# A nanobody against a TIGR03067 domain protein, change by change

The target is a TIGR03067 domain-containing protein from a Bacteroidota bacterium.

Target: MKLDGSWNAVDAQLGGQHIDEQYISEITLVVQNDNYESIFGGKIDKGTVKYFPYSIPMAVDMAATEGPNSGKIIKAIYKSSGGYLFVCYNITEGDRPKTFVSTPENQFYLVRYKRAQK

Starting nanobody: QVQLQESGGGLVQAGDSLRLSCAASGRTSGIMIMGWFRQAPGKEREFVAASGVNTKYADSVKGRFTISRNNAKNTVYLQMNSLKPEDTAVYYCVAARYIGVNITPDESFYDYWGQGTQVTVSS

Here is the predicted structure of the unmutated complex.
Amino acid sequence: MKLDGSWNAVDAQLGGQHIDEQYISEITLVVQNDNYESIFGGKIDKGTVKYFPYSIPMAVDMAATEGPNSGKIIKAIYKSSGGYLFVCYNITEGDRPKTFVSTPENQFYLVRYKRAQK
Amino acid sequence: QVQLQESGGGLVQAGDSLRLSCAASGRTSGIMIMGWFRQAPGKEREFVAASGVNTKYADSVKGRFTISRNNAKNTVYLQMNSLKPEDTAVYYCVAARYIGVNITPDESFYDYWGQGTQVTVSS
């Protein structure tokens, strides 16, 4: 499974705290041809994706080449469930998440995306 | 829709310490980076320090200043030790909505700015 498409967040958690609904509409992910664009708070990161589809959970690395995270690799896991895409990112440059759980202790960024309508 | 209120500025002598505080109020959900800029008389504003997932300091303050946060109170602190006359400036609290590891010194990255608090270091 690849992430290709345009994705709008329907909810998100950072460090176990839900992102205010007013800011959820500003959270998007676009993936095309192993390139990504991720937006939060009007700030844009762009880069490349590398998939590990046989990992359990399925995993992806997002290597930022443009934007505030340029030069960093964000390690994440992903799954499709109930018509939604779930992505759990470790935004600290630490180890890849093993579960889709965001807590104050792990500071994971967990997003539930819906595919954007054309 | 976010207000930043600085406190703790004042007049001190070289070698002294000060602790600045900045409390964020309003719609603070998603503010992951808080920090400080300063502007000395007749000079450009410059980055001092910021704290998010990581912490970054300007080279001129490394080892003397320590940034810390109380996330439950949406408050950032700047402990300023071994103050020099060159540290004399208005110190501005800043905040940004961003998710990532890097902290940038660029002013345009920061969405919210406080009114500033004066720090004066006499020789």

Everything here, structures and binding effects alike, is computed by modeling each interface and scoring it; nothing was measured.

## CDR3 and the edge of CDR1

The first design is Y98W/I99R, in the binder's CDR3. In the starting nanobody, which is the first baseline, Tyr98 lies against the target's Lys43, Asp45 and Pro68 and hydrogen-bonds with Asp45 and Asn69. Its neighbor Ile99 sits among the target's Leu14, Phe40 and Tyr109.

This design ranks far worse, so the baseline stays. The model can't place either new side chain with confidence. A likely problem is Arg99, which brings a charge to a mostly greasy patch, but Trp98 also gives up tyrosine's hydroxyl, and the pair can't be separated here.

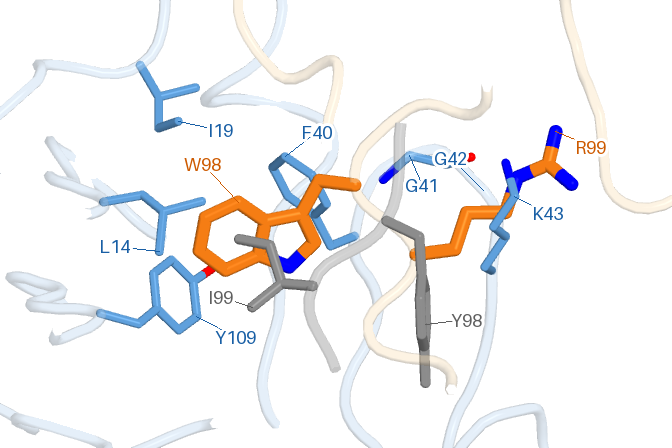
Y98W/I99R laid onto the earlier design's pose, with the old side chains in gray, the new ones in orange and target residues, including Leu14, Phe40, Lys43 and Tyr109, in blue. Each close-up shows one of several predicted models, with close polar atoms joined by dashes; the description keeps to bonds found in a majority of the models.

Next comes R27Q/N102Q, one mutation in CDR1 and one in CDR3. Arg27 rests on the target's Gln22 and hydrogen-bonds with it. Asn102 does more: its side chain hydrogen-bonds to the backbone of Pro68 and Ser70, its own backbone bonds with Asn69, and it also touches Lys72.

The double mutant ranks worse than the baseline, which is kept. Neither glutamine settles into a trustworthy position. At 102, glutamine has the same amide as asparagine on a longer arm, which may not fit the same spot, though the result can't be assigned to either mutation.

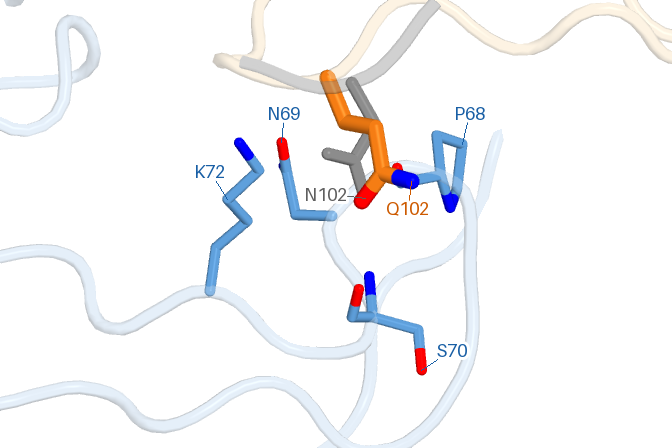
The N102Q change, with the target's Pro68, Asn69, Ser70 and Lys72.

V101D/F109T alters two more CDR3 positions. Val101 lies against the target's Lys72, Ile91, Thr92 and Glu93, and its backbone hydrogen-bonds with Asn69. Phe109 covers Lys43 and Pro68, with a backbone hydrogen bond to Lys43.

The complex is predicted to be strongly destabilized, and the baseline doesn't change. The poses of both new residues are uncertain. One plausible reason is that both mutations swap a greasy side chain for a polar one, and Asp101 also puts a negative charge near Glu93. How much each contributes is unknown.

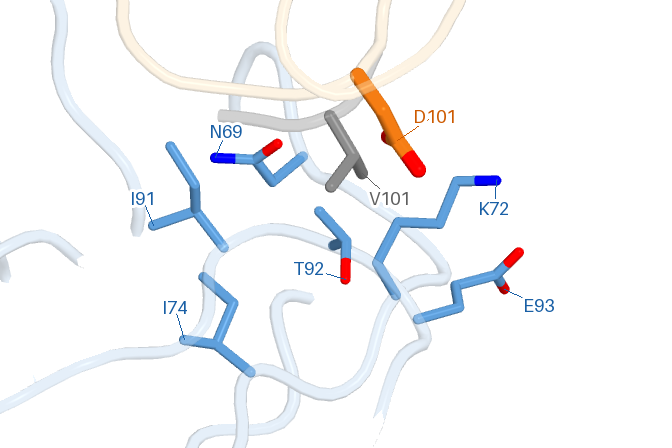
The V101D change, with the target's Asn69, Lys72, Ile91, Thr92 and Glu93 among the residues drawn.

Y98E returns to Tyr98 alone, with its contacts to the target's Lys43, Asp45, Pro68 and Asn69 as described above.

On its own, this mutation ranks worse, and the baseline holds. Glu98 has no dependable modeled position. Glutamate might seem a good partner for Lys43, but it loses the aromatic ring and brings a negative charge close to Asp45, which probably costs more than it gains.

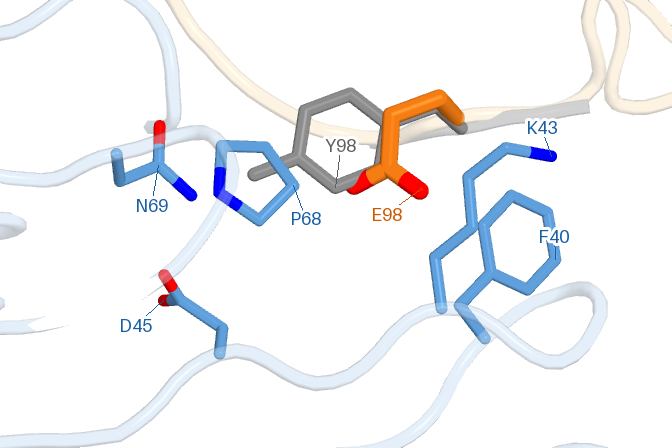
The Y98E change, with the target's Phe40, Lys43, Asp45, Pro68 and Asn69.

S29R/F109H pairs a CDR1 mutation with one in CDR3. The small Ser29 sits on the target's Asp20 and hydrogen-bonds to its backbone. Phe109 has the Lys43 and Pro68 contacts already described.

This pair also ranks worse than the baseline, which goes forward unchanged. Once more the model is unsure where the new side chains go. Arginine near Asp20 looks attractive on charge alone, so the result may reflect its bulk, or the loss of phenylalanine's greasy ring at 109. The design doesn't say which.

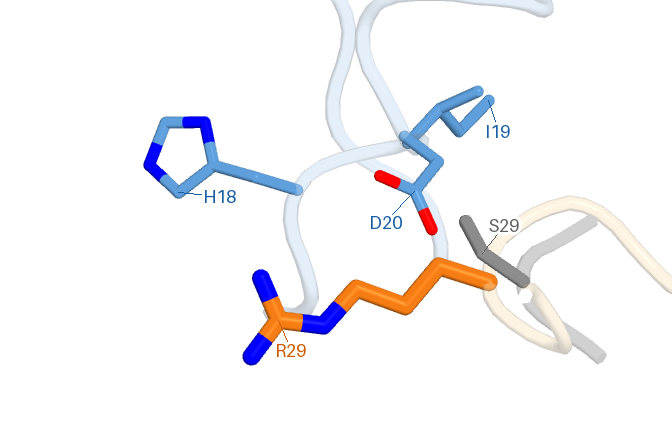
The S29R change, with the target's His18, Ile19 and Asp20.

## CDR1 beside the target's Gln22 and Tyr23

R27F replaces the charged Arg27, whose modeled contacts are all with the target's Gln22, with an aromatic residue.

This design ranks better and becomes the new baseline. Phe27 gives up the hydrogen bond but now touches both Gln22 and Tyr23. A flat, greasy ring probably suits Tyr23 better than a charge does. The gain comes despite some losses in CDR3, where Asn102 no longer contacts Asn69 and Val101 no longer reaches Ile91, while Ile99 picks up a backbone hydrogen bond to Asn69.

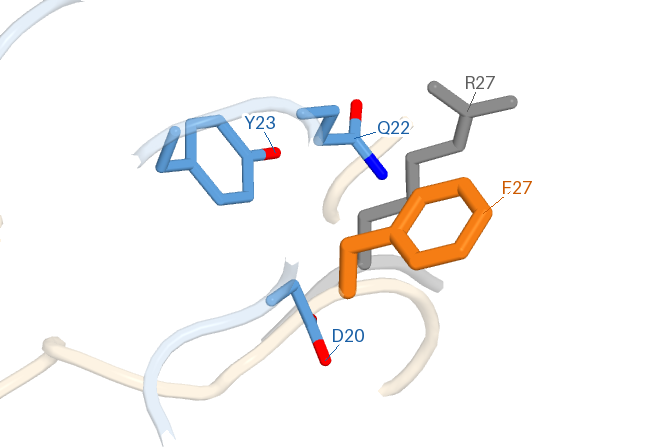
The R27F change, with the target's Asp20, Gln22 and Tyr23.

I31V trims one carbon from a CDR1 residue that has no steady contact with the target in the current baseline.

The ranking is essentially unchanged, and the baseline stays as it was. Val31 makes no steady contact either. A few CDR3 contacts shift, some gained and some lost, with no clear net effect. That fits a small change between two similar greasy side chains away from the target.

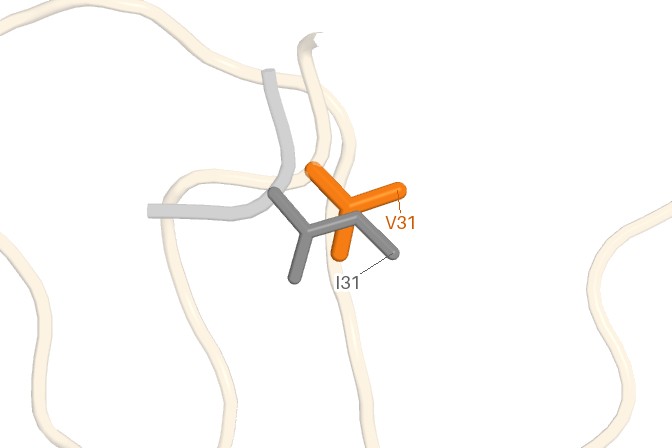
The I31V change, with no target residue close enough to be drawn.

F27T/N102D changes the new Phe27, which lies on the target's Gln22 and Tyr23, together with Asn102, whose side chain still hydrogen-bonds to the backbone of Pro68 and Ser70 and touches Lys72.

The pair is predicted to destabilize the complex, so the baseline is kept. Thr27 holds on to both neighbors and even adds a hydrogen bond to Tyr23. Asp102, by contrast, keeps only faint contact with Pro68 and Asn69. The visible losses are therefore at 102, where a carboxylate may be a poor stand-in for the amide, though the smaller side chain at 27 could matter too.

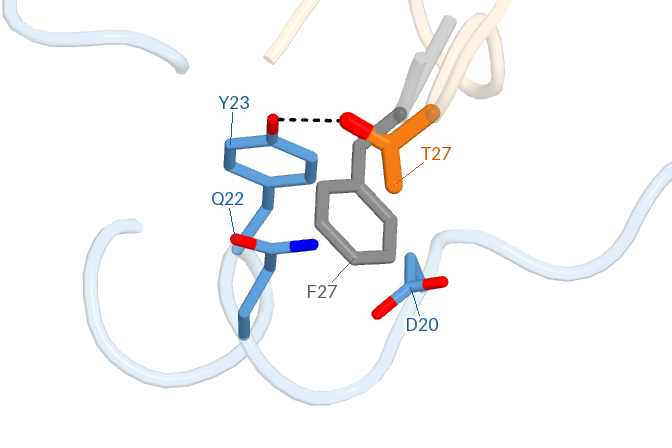
The F27T change, with the target's Asp20, Gln22 and Tyr23.

S29Y puts a large ring where Ser29 touches the target's Ile19 and hydrogen-bonds with both the backbone and the side chain of Asp20.

It ranks worse than the baseline, which remains in place. Tyr29 is well placed in the model, touching Gln17, His18 and Ile19 and hydrogen-bonding to the backbone of Leu14. However, both bonds to Asp20 are gone, and Ile99 loses its contact with Leu14 and its bond to Asn69. The added bulk likely disturbs more than it contributes.

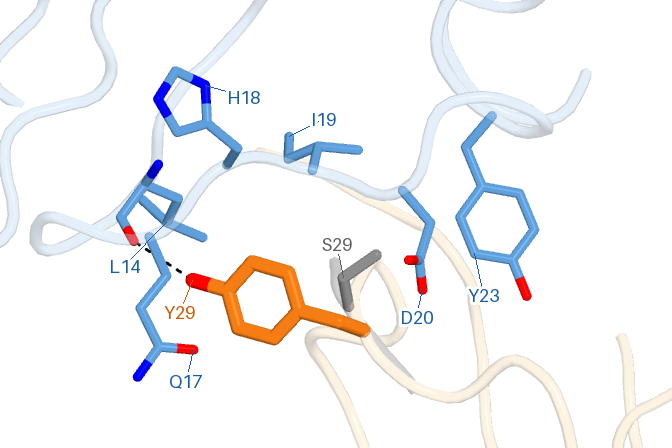
The S29Y change, with target residues including Leu14, Gln17, His18, Ile19 and Asp20.

## Asn102 and the CDR2 loop

N102Q now appears by itself. The asparagine it replaces hydrogen-bonds through its side chain to the backbone of the target's Pro68 and Ser70, and rests on Pro68 and Lys72.

The result is a far worse ranking, with no change of baseline. The model finds no reliable position for Gln102. Because the amide is still there, the extra length is the likeliest problem: the site seems to need that group at asparagine's reach.

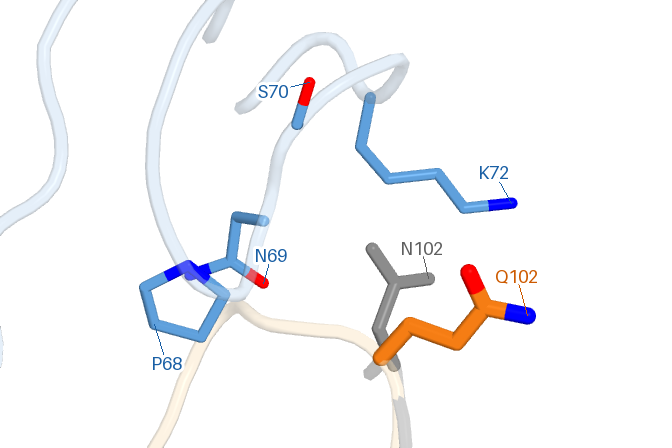
N102Q laid onto the earlier design's pose, with the target's Pro68, Asn69, Ser70 and Lys72.

G52Q moves to CDR2, where Gly52 has no side chain and no steady contact with the target.

This design ranks far better and is the new baseline. Gln52 now lies against Leu14. In CDR1, the backbones of Gly26 and Thr28 gain hydrogen bonds to Gln22 and Asp20, and Thr28's side chain also bonds with Asp20. In exchange, Phe27 leaves Gln22, and Ser29 loses Ile19 and its bond to Asp20's backbone. Filling an empty spot probably helps, but one new side-chain contact doesn't fully explain so large a predicted gain.

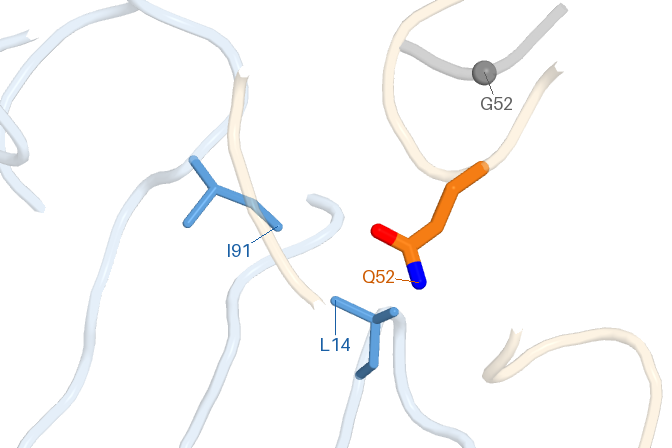
The G52Q change, with the target's Leu14 and Ile91.

N102H tries a ring at Asn102. In this baseline, the asparagine side chain hydrogen-bonds to Pro68's backbone, its own backbone bonds with Asn69, and it touches Asn69 and Lys72.

The complex is predicted to be far less stable, and the baseline stands. His102 keeps the backbone bond to Asn69 and touches Pro68, but loses the side-chain hydrogen bond and the contact with Lys72. Several contacts elsewhere go too, including the new backbone bonds of Gly26 and Thr28. A bulkier ring is probably a poor substitute for the compact amide.

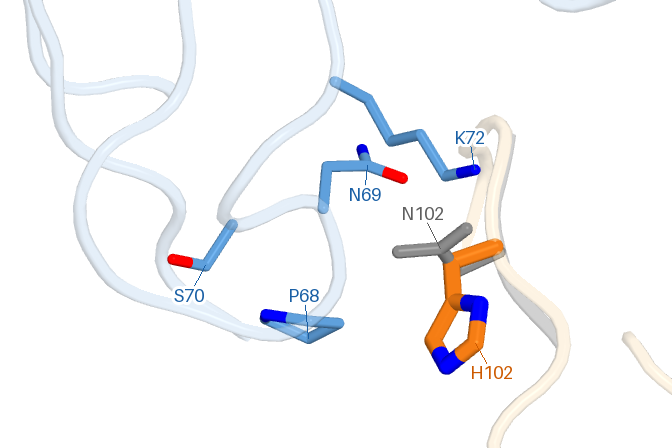
The N102H change, with the target's Pro68, Asn69, Ser70 and Lys72.

## CDR3 from residue 97 to 100

I31V/R97F brings back the CDR1 mutation and adds one at the start of CDR3. Ile31 now touches the target's Ile19 and Asp20. Arg97 forms a salt bridge with Glu26 and lies against Tyr23 and Gly41.

The double mutant ranks better and becomes the baseline. Phe97 gives up the salt bridge and instead meets Ile19, Tyr23, Ile27 and Phe40, while Val31 touches Gln17 and Ile19. An aromatic ring among greasy and aromatic neighbors is a sensible match. I31V alone made little difference earlier, which points toward R97F, but that was in a different baseline and R97F isn't tested alone.

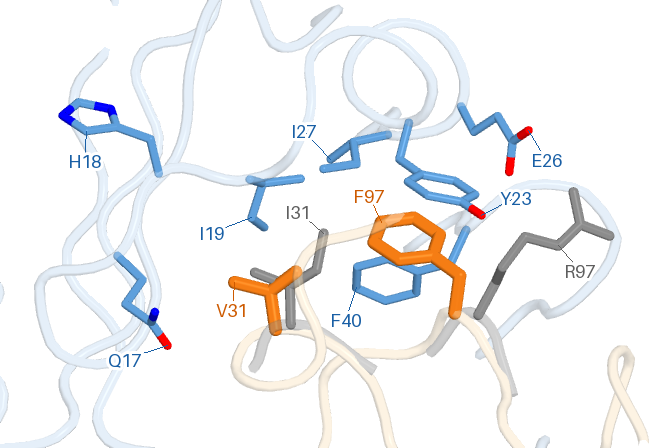
The I31V/R97F changes, with target residues including Gln17, Ile19, Tyr23, Glu26, Ile27 and Phe40.

G100P stiffens the CDR3 loop at Gly100, which only grazes the target's Asn69 and Ile91.

It ranks far worse, leaving the baseline as it is. Pro100 grazes the same two residues, so its own contacts don't explain the drop. Some nearby contacts disappear, such as Met32 with Tyr23 and Phe97 with Ile27. Proline restricts the backbone, and this loop may need glycine's freedom to hold its shape.

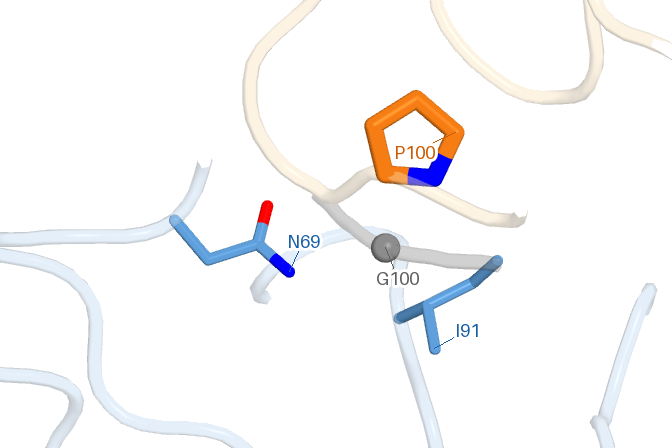
The G100P change, with the target's Asn69 and Ile91.

Y98G strips the side chain from Tyr98, which in this baseline touches the target's Phe40, Lys43, Asp45 and Pro68 and hydrogen-bonds with Asp45 and the backbone of Asn69.

Without it, the design ranks worse, and the baseline is retained. Gly98 barely meets Phe40, and Met32, Val53 and Val101 each lose a contact as well. The simplest reading is that the tyrosine ring and its hydrogen bonds do useful work that nothing replaces.

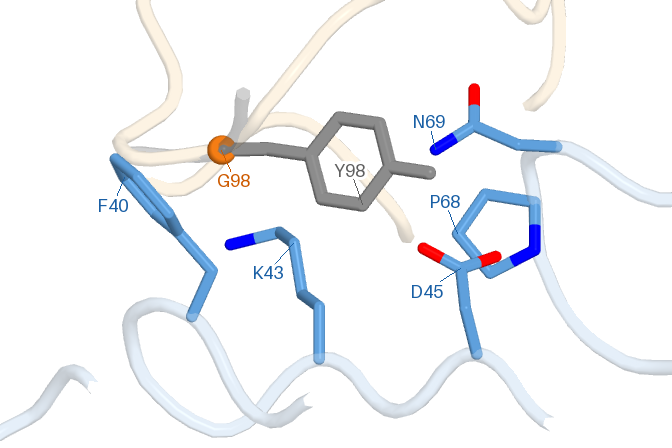
The Y98G change, with the target's Phe40, Lys43, Asp45, Pro68 and Asn69.

The best design overall therefore carries R27F, G52Q, I31V and R97F, and it ranks far better than the starting nanobody.

Final nanobody: QVQLQESGGGLVQAGDSLRLSCAASGFTSGVMIMGWFRQAPGKEREFVAASQVNTKYADSVKGRFTISRNNAKNTVYLQMNSLKPEDTAVYYCVAAFYIGVNITPDESFYDYWGQGTQVTVSS

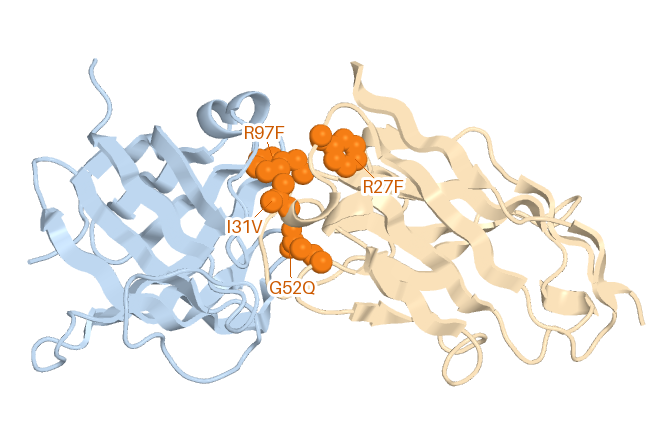
The whole final complex, with the target in pale blue, the binder in pale orange and the side chains that differ from the start as orange spheres.

## What this target wants from a binder

The predictions favor a CDR3 that combines greasy contacts with a few exact polar ones. Position 98 favors tyrosine, which can cover the target's Lys43 and Pro68 while hydrogen-bonding with Asp45 and Asn69; glutamate and glycine both rank worse there, as does tryptophan when paired with I99R. Position 102 favors asparagine. Glutamine and histidine each rank far worse alone, and aspartate does no better in a pair.

Aromatic residues look useful near the target's Tyr23. Phenylalanine at 27 ranks better than arginine, and phenylalanine at 97 probably helps too, though it arrived with I31V. In CDR2, glutamine at 52 is favored over glycine, giving the binder a hold on Leu14.

Some positions call for restraint. Position 29 seems to prefer a small serine near Asp20, since tyrosine ranks worse, as does arginine in a pair. Position 100 favors glycine over proline. Valine and isoleucine look interchangeable at 31.

Finally, the predictions advise against charged or polar replacements for the greasy residues at 99, 101 and 109. That advice is more tentative, because those mutations were only tried in pairs.